The target was a tail assembly chaperone from an uncultured Caudovirales phage.

Target sequence: MEFDLPGIDVKTLADTGVWMTVKQFDSDEPLLDKKGKPVRLKLLGPDSDVYRDFARAQIRKRLTNDAAGTTQAVPDFDDIDRETNILFAKLTVAWEGINSTDGKPVPYTQEDALKLFAAFPVLREQLDRFVNERANFLKASSKS

Starting binder: GLEEVIERLRRRGREMAHSPVAFALSLAYTAERVFDRFGDEAIEAFEELAEEAEREGLMGDNAMLEEAVEQYRAR

Co-folded model of the target and the binder:
Amino acid sequence: MEFDLPGIDVKTLADTGVWMTVKQFDSDEPLLDKKGKPVRLKLLGPDSDVYRDFARAQIRKRLTNDAAGTTQAVPDFDDIDRETNILFAKLTVAWEGINSTDGKPVPYTQEDALKLFAAFPVLREQLDRFVNERANFLKASSKS
Amino acid sequence: GLEEVIERLRRRGREMAHSPVAFALSLAYTAERVFDRFGDEAIEAFEELAEEAEREGLMGDNAMLEEAVEQYRAR
């Protein structure tokens, strides 16, 4: 028997994805491609199985590194930055309005998503804040 | 010690102000090592740090930190 409590359901949309419209720097205006279409990413949420599976895999990895005898409990900045980009690439499942320099659409792949986030920190920042907010994945508020 | 870890995490939060998820990962990765060493004192300190970070807009809900706390307390 399945349950239906949509007002507190943050998992269904987290597992299926929600579209985020990319905004221009320091603006609420949509970022548009050269054809005038909005740039959008479809993102999984923090309650998704993908997110939780990533966390568990990183816990196992950290225990192995801890066995190497490090005395520093807080991970290196660059290692965390890299791991975060890997997580974001796994949470990105589709995009629209991402074009190559010759103007042709780039098909979505996780490998290219990783390159995109490395190249455009402002995009990564918007994605980070979007994914970090569970309310964006609340079933009753999926109209955004 | 624990105070040094907490202060380093505060510094990390300022360094990662533009990336709340990265800061949340830093806390979660640190938590299990520190909870095992210092017990409930560390949990209280991390919960206070997370509340402080949330008030400052440096982090939102941290599902991985919440899970780490729950797993430690269930032991």

Every structure and binding outcome described here came from computation, and none was measured.

## Round 1: positions 30 and 33

The binder's second helix took two substitutions, threonine 30 to serine and arginine 33 to valine. Both old residues had touched the target's Ala73, and Arg33 had also bonded to Asp66 and the Gln72 backbone while lying near the like-charged Arg62.

Afterwards, the binder was predicted to hold the target far more tightly, and it became the parent sequence. Ser30 hydrogen-bonded to the backbone of target Ala73, and Val33 rested against Thr71. Relieving charge repulsion and fitting smaller side chains against this target loop may both have helped.

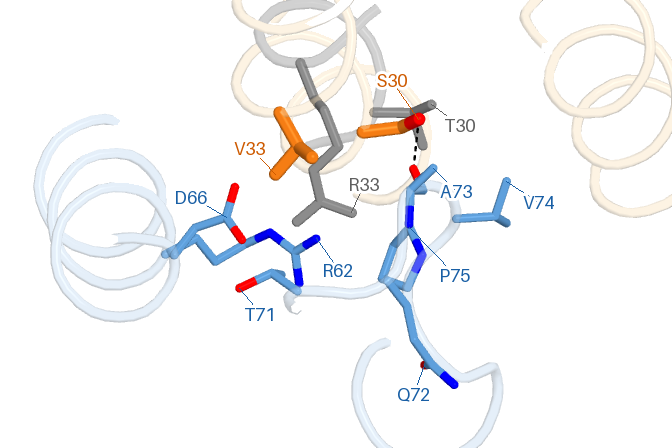
Threonine 30 to serine and arginine 33 to valine, with old side chains in gray, new ones in orange, and target residues including Arg62, Asp66, Thr71 and Ala73 in blue. These views use one predicted model apiece and draw its polar contacts as dashes; the text goes by what most predictions agree on, which may be fewer bonds.

## Round 2: positions 30, 33 and 60

This round changed serine 30 to phenylalanine, valine 33 to lysine and glycine 60 to alanine. Ser30 and Val33 had met the target's Ala73 and Thr71, while Gly60, in a binder loop, had only grazed Asn132.

In terms of predicted binding, this was a large step backward. No reliable bound arrangement emerged, so crowding at 30 and the return of positive charge at 33 were only possible explanations.

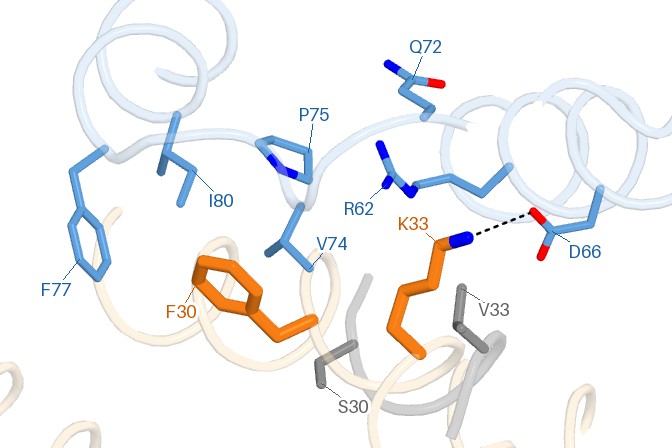
Serine 30 to phenylalanine and valine 33 to lysine, near target Arg62, Asp66, Pro75 and Phe77.

## Round 3: positions 12 and 37

Arginine 12, in the first helix, went to lysine, and arginine 37, in the second, to glutamine. Arg12 had touched the target's Phe77 and hydrogen-bonded to the Pro75 backbone. Arg37 had bonded to Asp66 and the backbones of Gly69 and Thr71.

Relative to the parent sequence, the pair made a far poorer predicted binder. Lys12 touched only target Val74, and Gln37 found no lasting partner. Arginine's reach and forked hydrogen-bonding tip probably mattered at one or both sites.

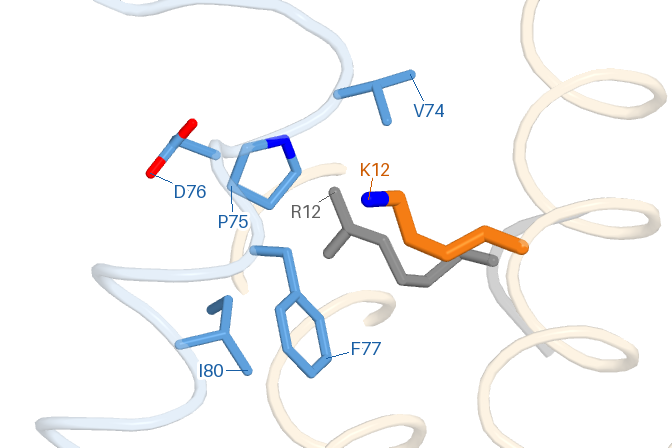
Arginine 12 to lysine, beside target Val74, Pro75 and Phe77.

## Round 4: position 16

Methionine 16, at the end of the binder's first helix, went to arginine. It had lain against the target's Phe77 and Ile80.

The modelled grip became much looser. Arg16 kept Phe77 and formed a salt bridge with target Asp81, but Ile80 was lost, as was binder Ser19's hydrogen bond to Asp128. The new bridge apparently could not pay for placing a charge beside a hydrophobic patch.

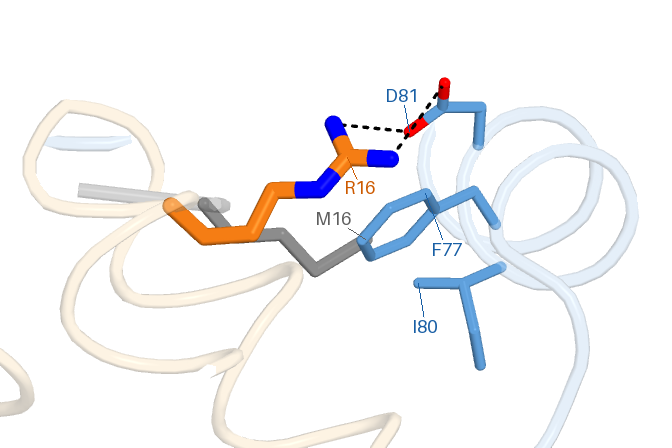
Methionine 16 to arginine, with target Phe77, Ile80 and Asp81.

## Round 5: position 16

The same methionine 16, still against the target's Phe77 and Ile80, went to tyrosine.

For predicted binding, this was a step backward. Tyr16 kept both contacts and added a hydrogen bond to the Phe77 backbone, so the contacts did not explain the loss. A rigid ring may have fitted less comfortably than flexible methionine.

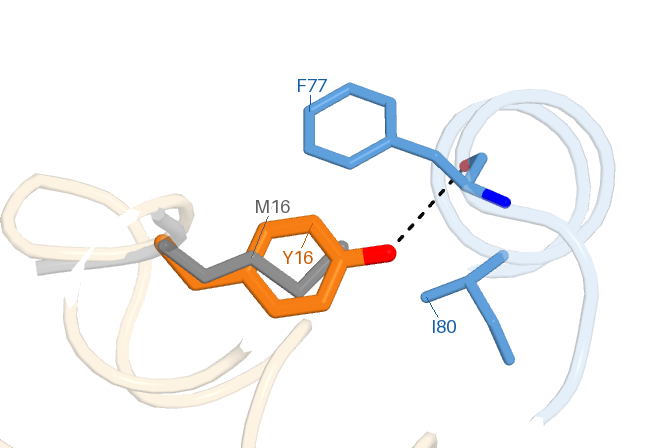
Methionine 16 to tyrosine, with target Phe77 and Ile80.

## Round 6: position 19

Serine 19, in the loop before the binder's second helix, went to glutamine. It had hydrogen-bonded to the target's Asp128.

The substitution made a better predicted binder, which became the parent sequence. Gln19 hydrogen-bonded to target Arg124 and touched Glu125, while Asp128 gained a bond to the backbone of binder Ala22. The longer polar side chain seemed to reach a new partner while leaving Asp128 satisfied.

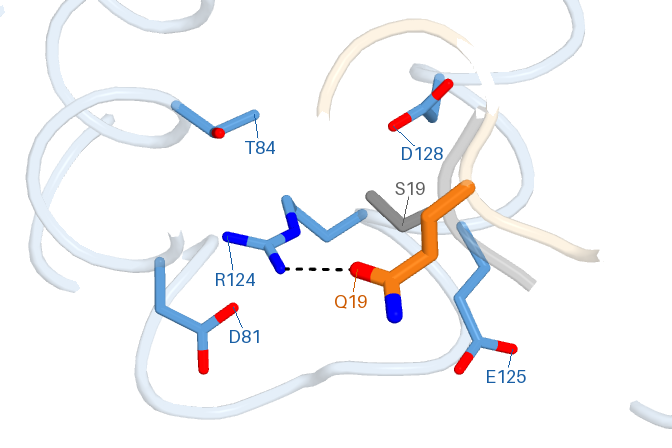
Serine 19 to glutamine, near target Arg124, Glu125 and Asp128.

## Round 7: position 25

Leucine 25, in the second helix, went to phenylalanine. It had rested against the target's Glu83.

With this change, the binder was expected to hold on more loosely. Phe25 reached target Phe54, Thr84 and Leu87, but binder Ser26 lost touch with Ile80. The ring may have nudged the helix out of place, despite finding hydrophobic neighbours.

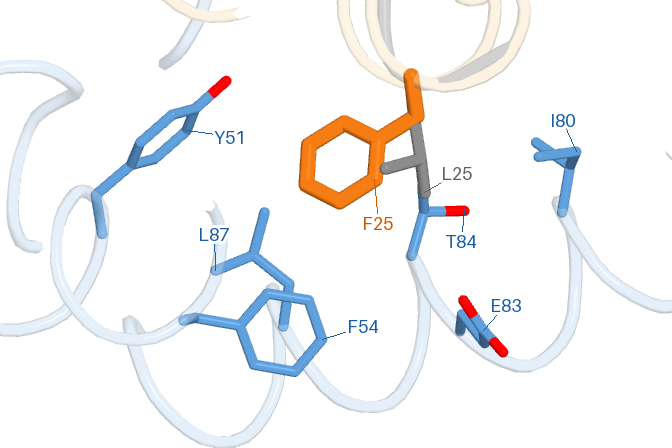
Leucine 25 to phenylalanine, among target Phe54, Glu83, Thr84 and Leu87.

## Round 8: positions 33, 63 and 64

Valine 33 went to glutamate and, in the fourth helix, alanine 63 to isoleucine and methionine 64 to phenylalanine. Val33 had touched the target's Thr71, Ala63 its Arg52, and Met64 its Tyr51, Phe54 and Ala55.

In predicted binding this was neither a gain nor a loss, and the parent sequence stayed. Glu33 hydrogen-bonded to target Thr71, Ile63 added Tyr51 and Ala55, and Phe64 kept methionine's partners. Extra hydrophobic bulk seemed to offer little here, though opposing effects could have cancelled.

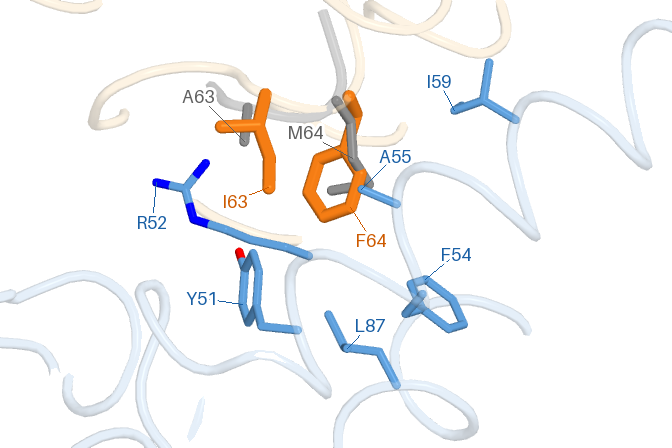
Alanine 63 to isoleucine and methionine 64 to phenylalanine, against target Tyr51, Arg52, Phe54 and Ala55.

## Round 9: positions 21 and 37

At opposite ends of the second helix, valine 21 went to leucine and arginine 37 to lysine. Val21 had nestled among the target's Phe88, Asp128 and Asn132, and Arg37 had hydrogen-bonded to the Thr71 backbone.

The result was a much poorer predicted binder than the parent sequence. Leu21 kept its partners and added target Val131, whereas Lys37 made no stable contact. As in round 3, losing Arg37 was a plausible cause, but leucine could also have crowded its site.

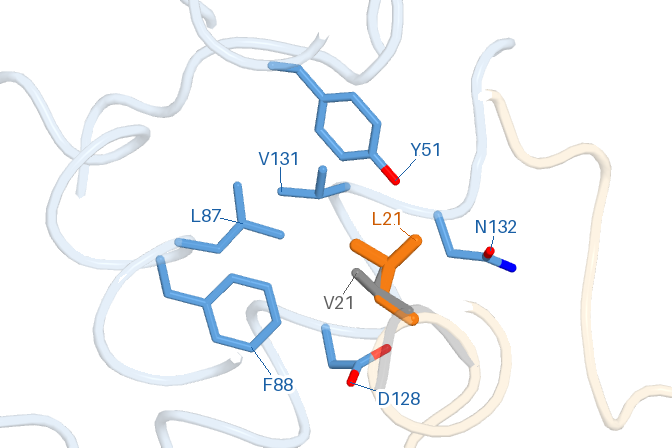
Valine 21 to leucine, among target Phe88, Asp128, Val131 and Asn132.

## Round 10: positions 25 and 29

In the same helix, leucine 25 went to isoleucine and tyrosine 29 to phenylalanine. Leu25 had touched the target's Glu83. Tyr29 had lain against Arg62, Pro75 and Ile80, with side-chain hydrogen bonds to Gln58 and Glu83.

The binder was predicted to hold on about as tightly as before, and neither substitution was kept. Ile25 moved to target Thr84, and Phe29 gave up the hydrogen bonds but retained most ring contacts. The ring therefore seemed more important than its hydroxyl.

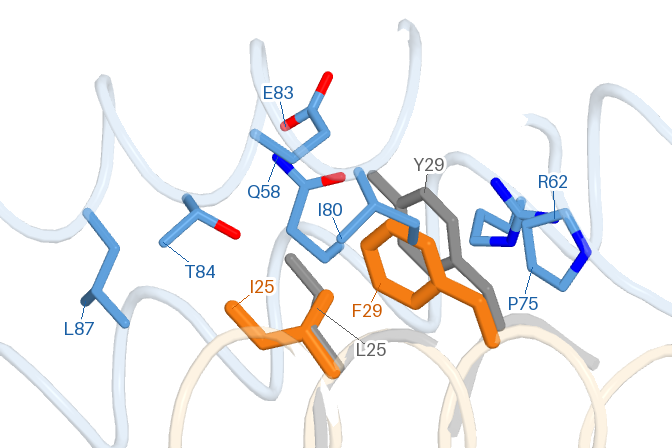
Leucine 25 to isoleucine and tyrosine 29 to phenylalanine, near target Gln58, Arg62, Ile80, Glu83 and Thr84.

## Round 11: positions 30 and 68

Serine 30 went to tyrosine and, in the fourth helix, alanine 68 to glutamate. Ser30 had bonded to the backbone of the target's Ala73, and Ala68 had just brushed Ile59.

Predicted binding took a step backward. Glu68 leaned on target Ile59, while Tyr30 traded serine's bond for contacts with Val74, Pro75, Phe77 and Ile80. Binder Arg8 and Leu9 shifted from Val74 to Phe77, suggesting that the ring displaced the target loop, although Glu68 may have shared the blame.

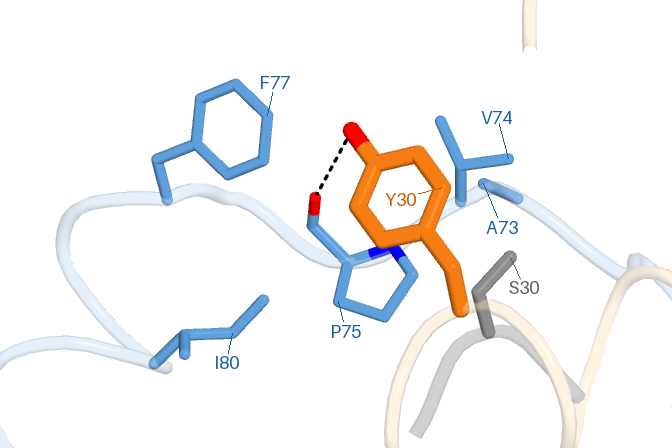
Serine 30 to tyrosine, beside target Ala73, Val74, Pro75, Phe77 and Ile80.

## Round 12: position 75

Arginine 75, the binder's last residue, went to glutamine. It had made only glancing contact with the target's Leu63.

This gave an equivalent predicted binder, and the parent sequence was unchanged. Gln75 had no consistent partner, as might be expected at the edge of an interface.

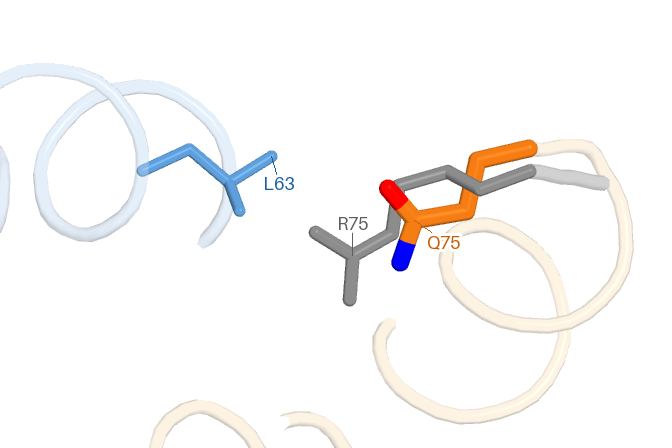
Arginine 75 to glutamine, near target Leu63.

## Round 13: positions 32, 47 and 75

Glutamate 32 went to valine, glutamate 47 to arginine and arginine 75 to glutamine. Glu32, in the second helix, had touched the target's Ile59 and formed a salt bridge with Arg62. Glu47, in the third, had no regular target contact, and Arg75 had skimmed Leu63.

The binder was now modelled as holding on more tightly, and all three substitutions entered the parent sequence. Val32 lay against target Ile59, Arg62 and Leu63, Gln75 touched Leu63, and Arg47 remained unengaged. Since Gln75 alone had been neutral, a hydrophobic fit at 32 was a plausible reason, though the charge reversal at 47 could have contributed.

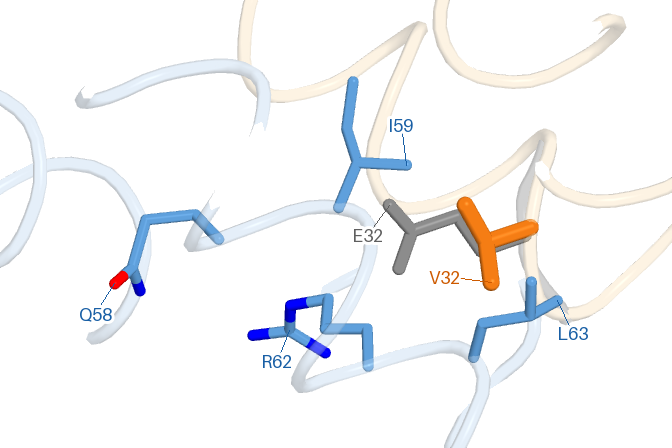
Glutamate 32 to valine, against target Ile59, Arg62 and Leu63.

## Round 14: positions 19 and 64

Glutamine 19 went to glutamate and methionine 64 to phenylalanine. Gln19 had hydrogen-bonded to the target's Arg124, and Met64 had touched Tyr51 and Ala55.

Predicted binding neither gained nor lost, so the pair was set aside. Glu19 formed a salt bridge with target Arg124 but sat near the acidic Asp81 and Asp128, perhaps offsetting the attraction. Phe64 added Phe54 and Leu87, again without evident benefit.

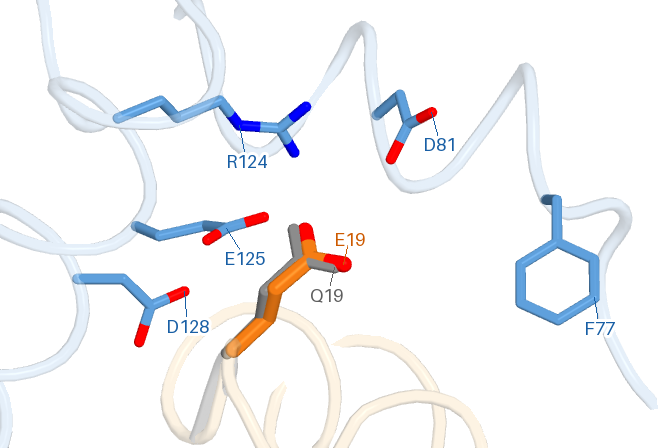
Glutamine 19 to glutamate, near target Asp81, Arg124 and Asp128.

## Round 15: positions 26, 29 and 33

Along the second helix, serine 26 went to tyrosine, tyrosine 29 to proline and valine 33 to lysine. Ser26 had touched the target's Ile80, Tyr29 had spanned Gln58, Arg62, Ile80 and Glu83, and Val33 had met Thr71.

Compared with the parent sequence, this was a far poorer predicted binder. Tyr26 added target Pro75, but Pro29 lost Ile80 and Glu83, and Lys33 put positive charge beside Arg62. Proline also tends to distort helices, so several causes were plausible.

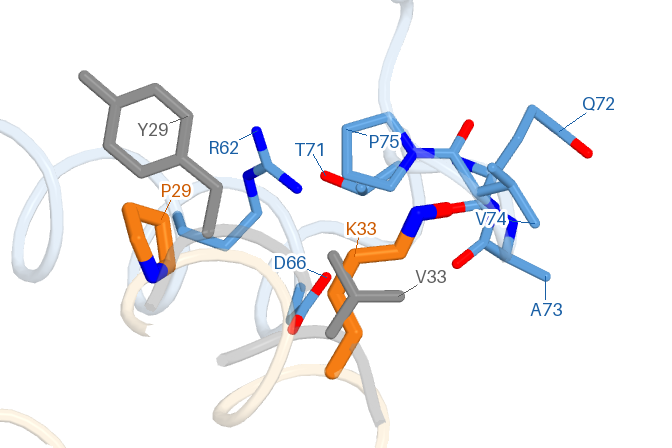
Tyrosine 29 to proline and valine 33 to lysine, near target Arg62, Asp66, Thr71 and Gln72.

## Round 16: positions 26 and 29

Serine 26 went to threonine and tyrosine 29 to phenylalanine. Ser26 had rested on the target's Ile80, and Tyr29 had touched Arg62 and Ile80 while hydrogen-bonding to Gln58 and Glu83.

Afterwards, the predicted hold was tighter, and this became the parent sequence. Thr26 met target Phe77, Phe29 settled among Ala55, Gln58, Ile59, Arg62 and Ile80, and binder Arg12 gained a salt bridge with Asp81. Phe29 had brought no gain alongside Ile25 in round 10, so its closer hydrophobic fit may have depended on Thr26 or Val32.

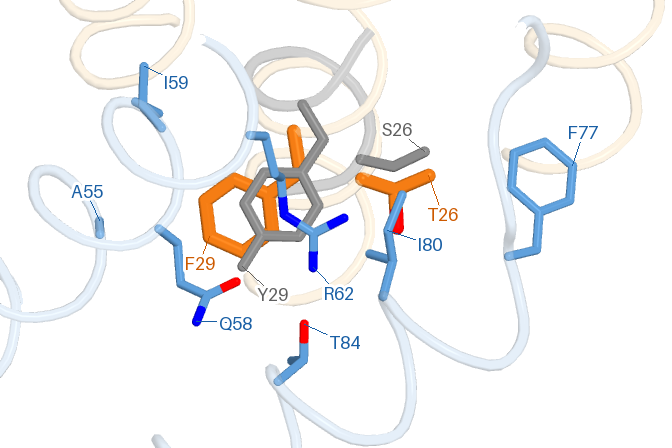
Serine 26 to threonine and tyrosine 29 to phenylalanine, among target Ala55, Ile59, Arg62, Phe77 and Ile80.

## Round 17: positions 19 and 75

Glutamine 19 went to isoleucine and glutamine 75 to glutamate. By now Gln19 only lightly touched the target's Arg124, Glu125 and Asp128, and Gln75 was similarly loose against Leu63.

In terms of predicted binding, this was a large step backward. Ile19 pressed against target Asp128, Glu75 touched Leu63, and binder Phe29 lost Ala55 and Ile59. A hydrophobic group beside the charged Asp128 may have been costly, though the two substitutions were not tested separately.

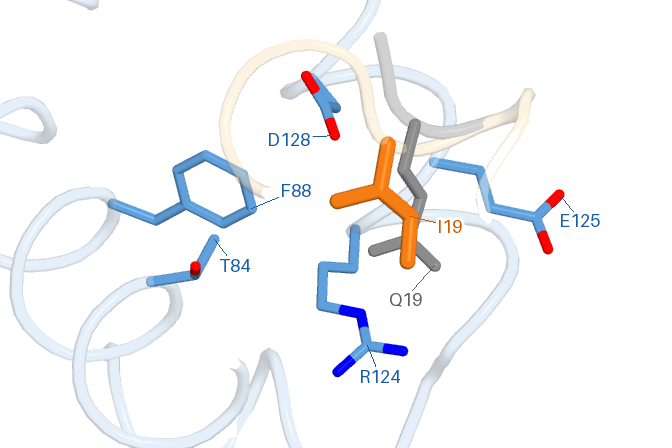
Glutamine 19 to isoleucine, near target Arg124, Glu125 and Asp128.

## What the predictions favored

The best design came from round 16 and carried the substitutions of rounds 1, 6, 13 and 16. It was predicted to bind far better than the starting binder, with a confidently modelled interface.

Final binder: GLEEVIERLRRRGREMAHQPVAFALTLAFSAVVVFDRFGDEAIEAFRELAEEAEREGLMGDNAMLEEAVEQYRAQ

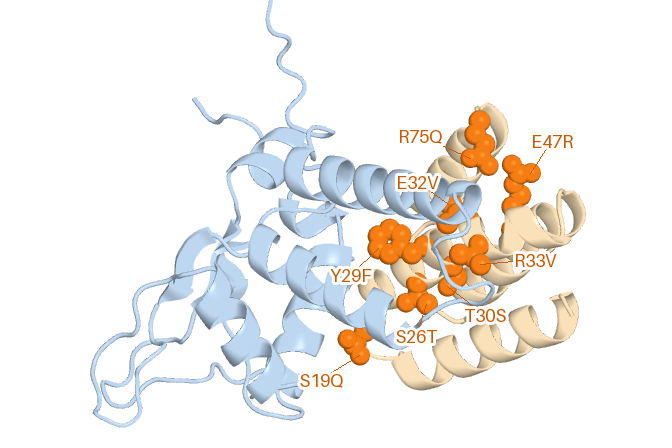
The final complex, with the target in pale blue, the binder in pale orange and side chains that differ from the start as orange spheres.

The binder's second helix carried much of the interface. At one end, Val21 sat among the target's Tyr51, Phe88, Val131 and Asn132, while the backbone at 21 and 22 bonded to Asp128. Further along, the predictions favored an aromatic ring at 29 and valine at 32 against the target helix bearing Ile59, Arg62 and Leu63. Small side chains at 26 and 30, with valine at 33, suited the target stretch from Ala73 to Phe77. The binder's fourth helix added support around target Ala55, Arg56 and Ile59.

The predictions also favored methionine at binder position 16, a polar residue such as glutamine at 19, and keeping the arginines at 12 and 37. They disfavored arginine at 16 and aromatic rings at 16 and 25. On the weaker evidence of combined substitutions, they also disfavored isoleucine at 19, proline at 29, rings at 30 and positive charge at 33, near the target's Arg62.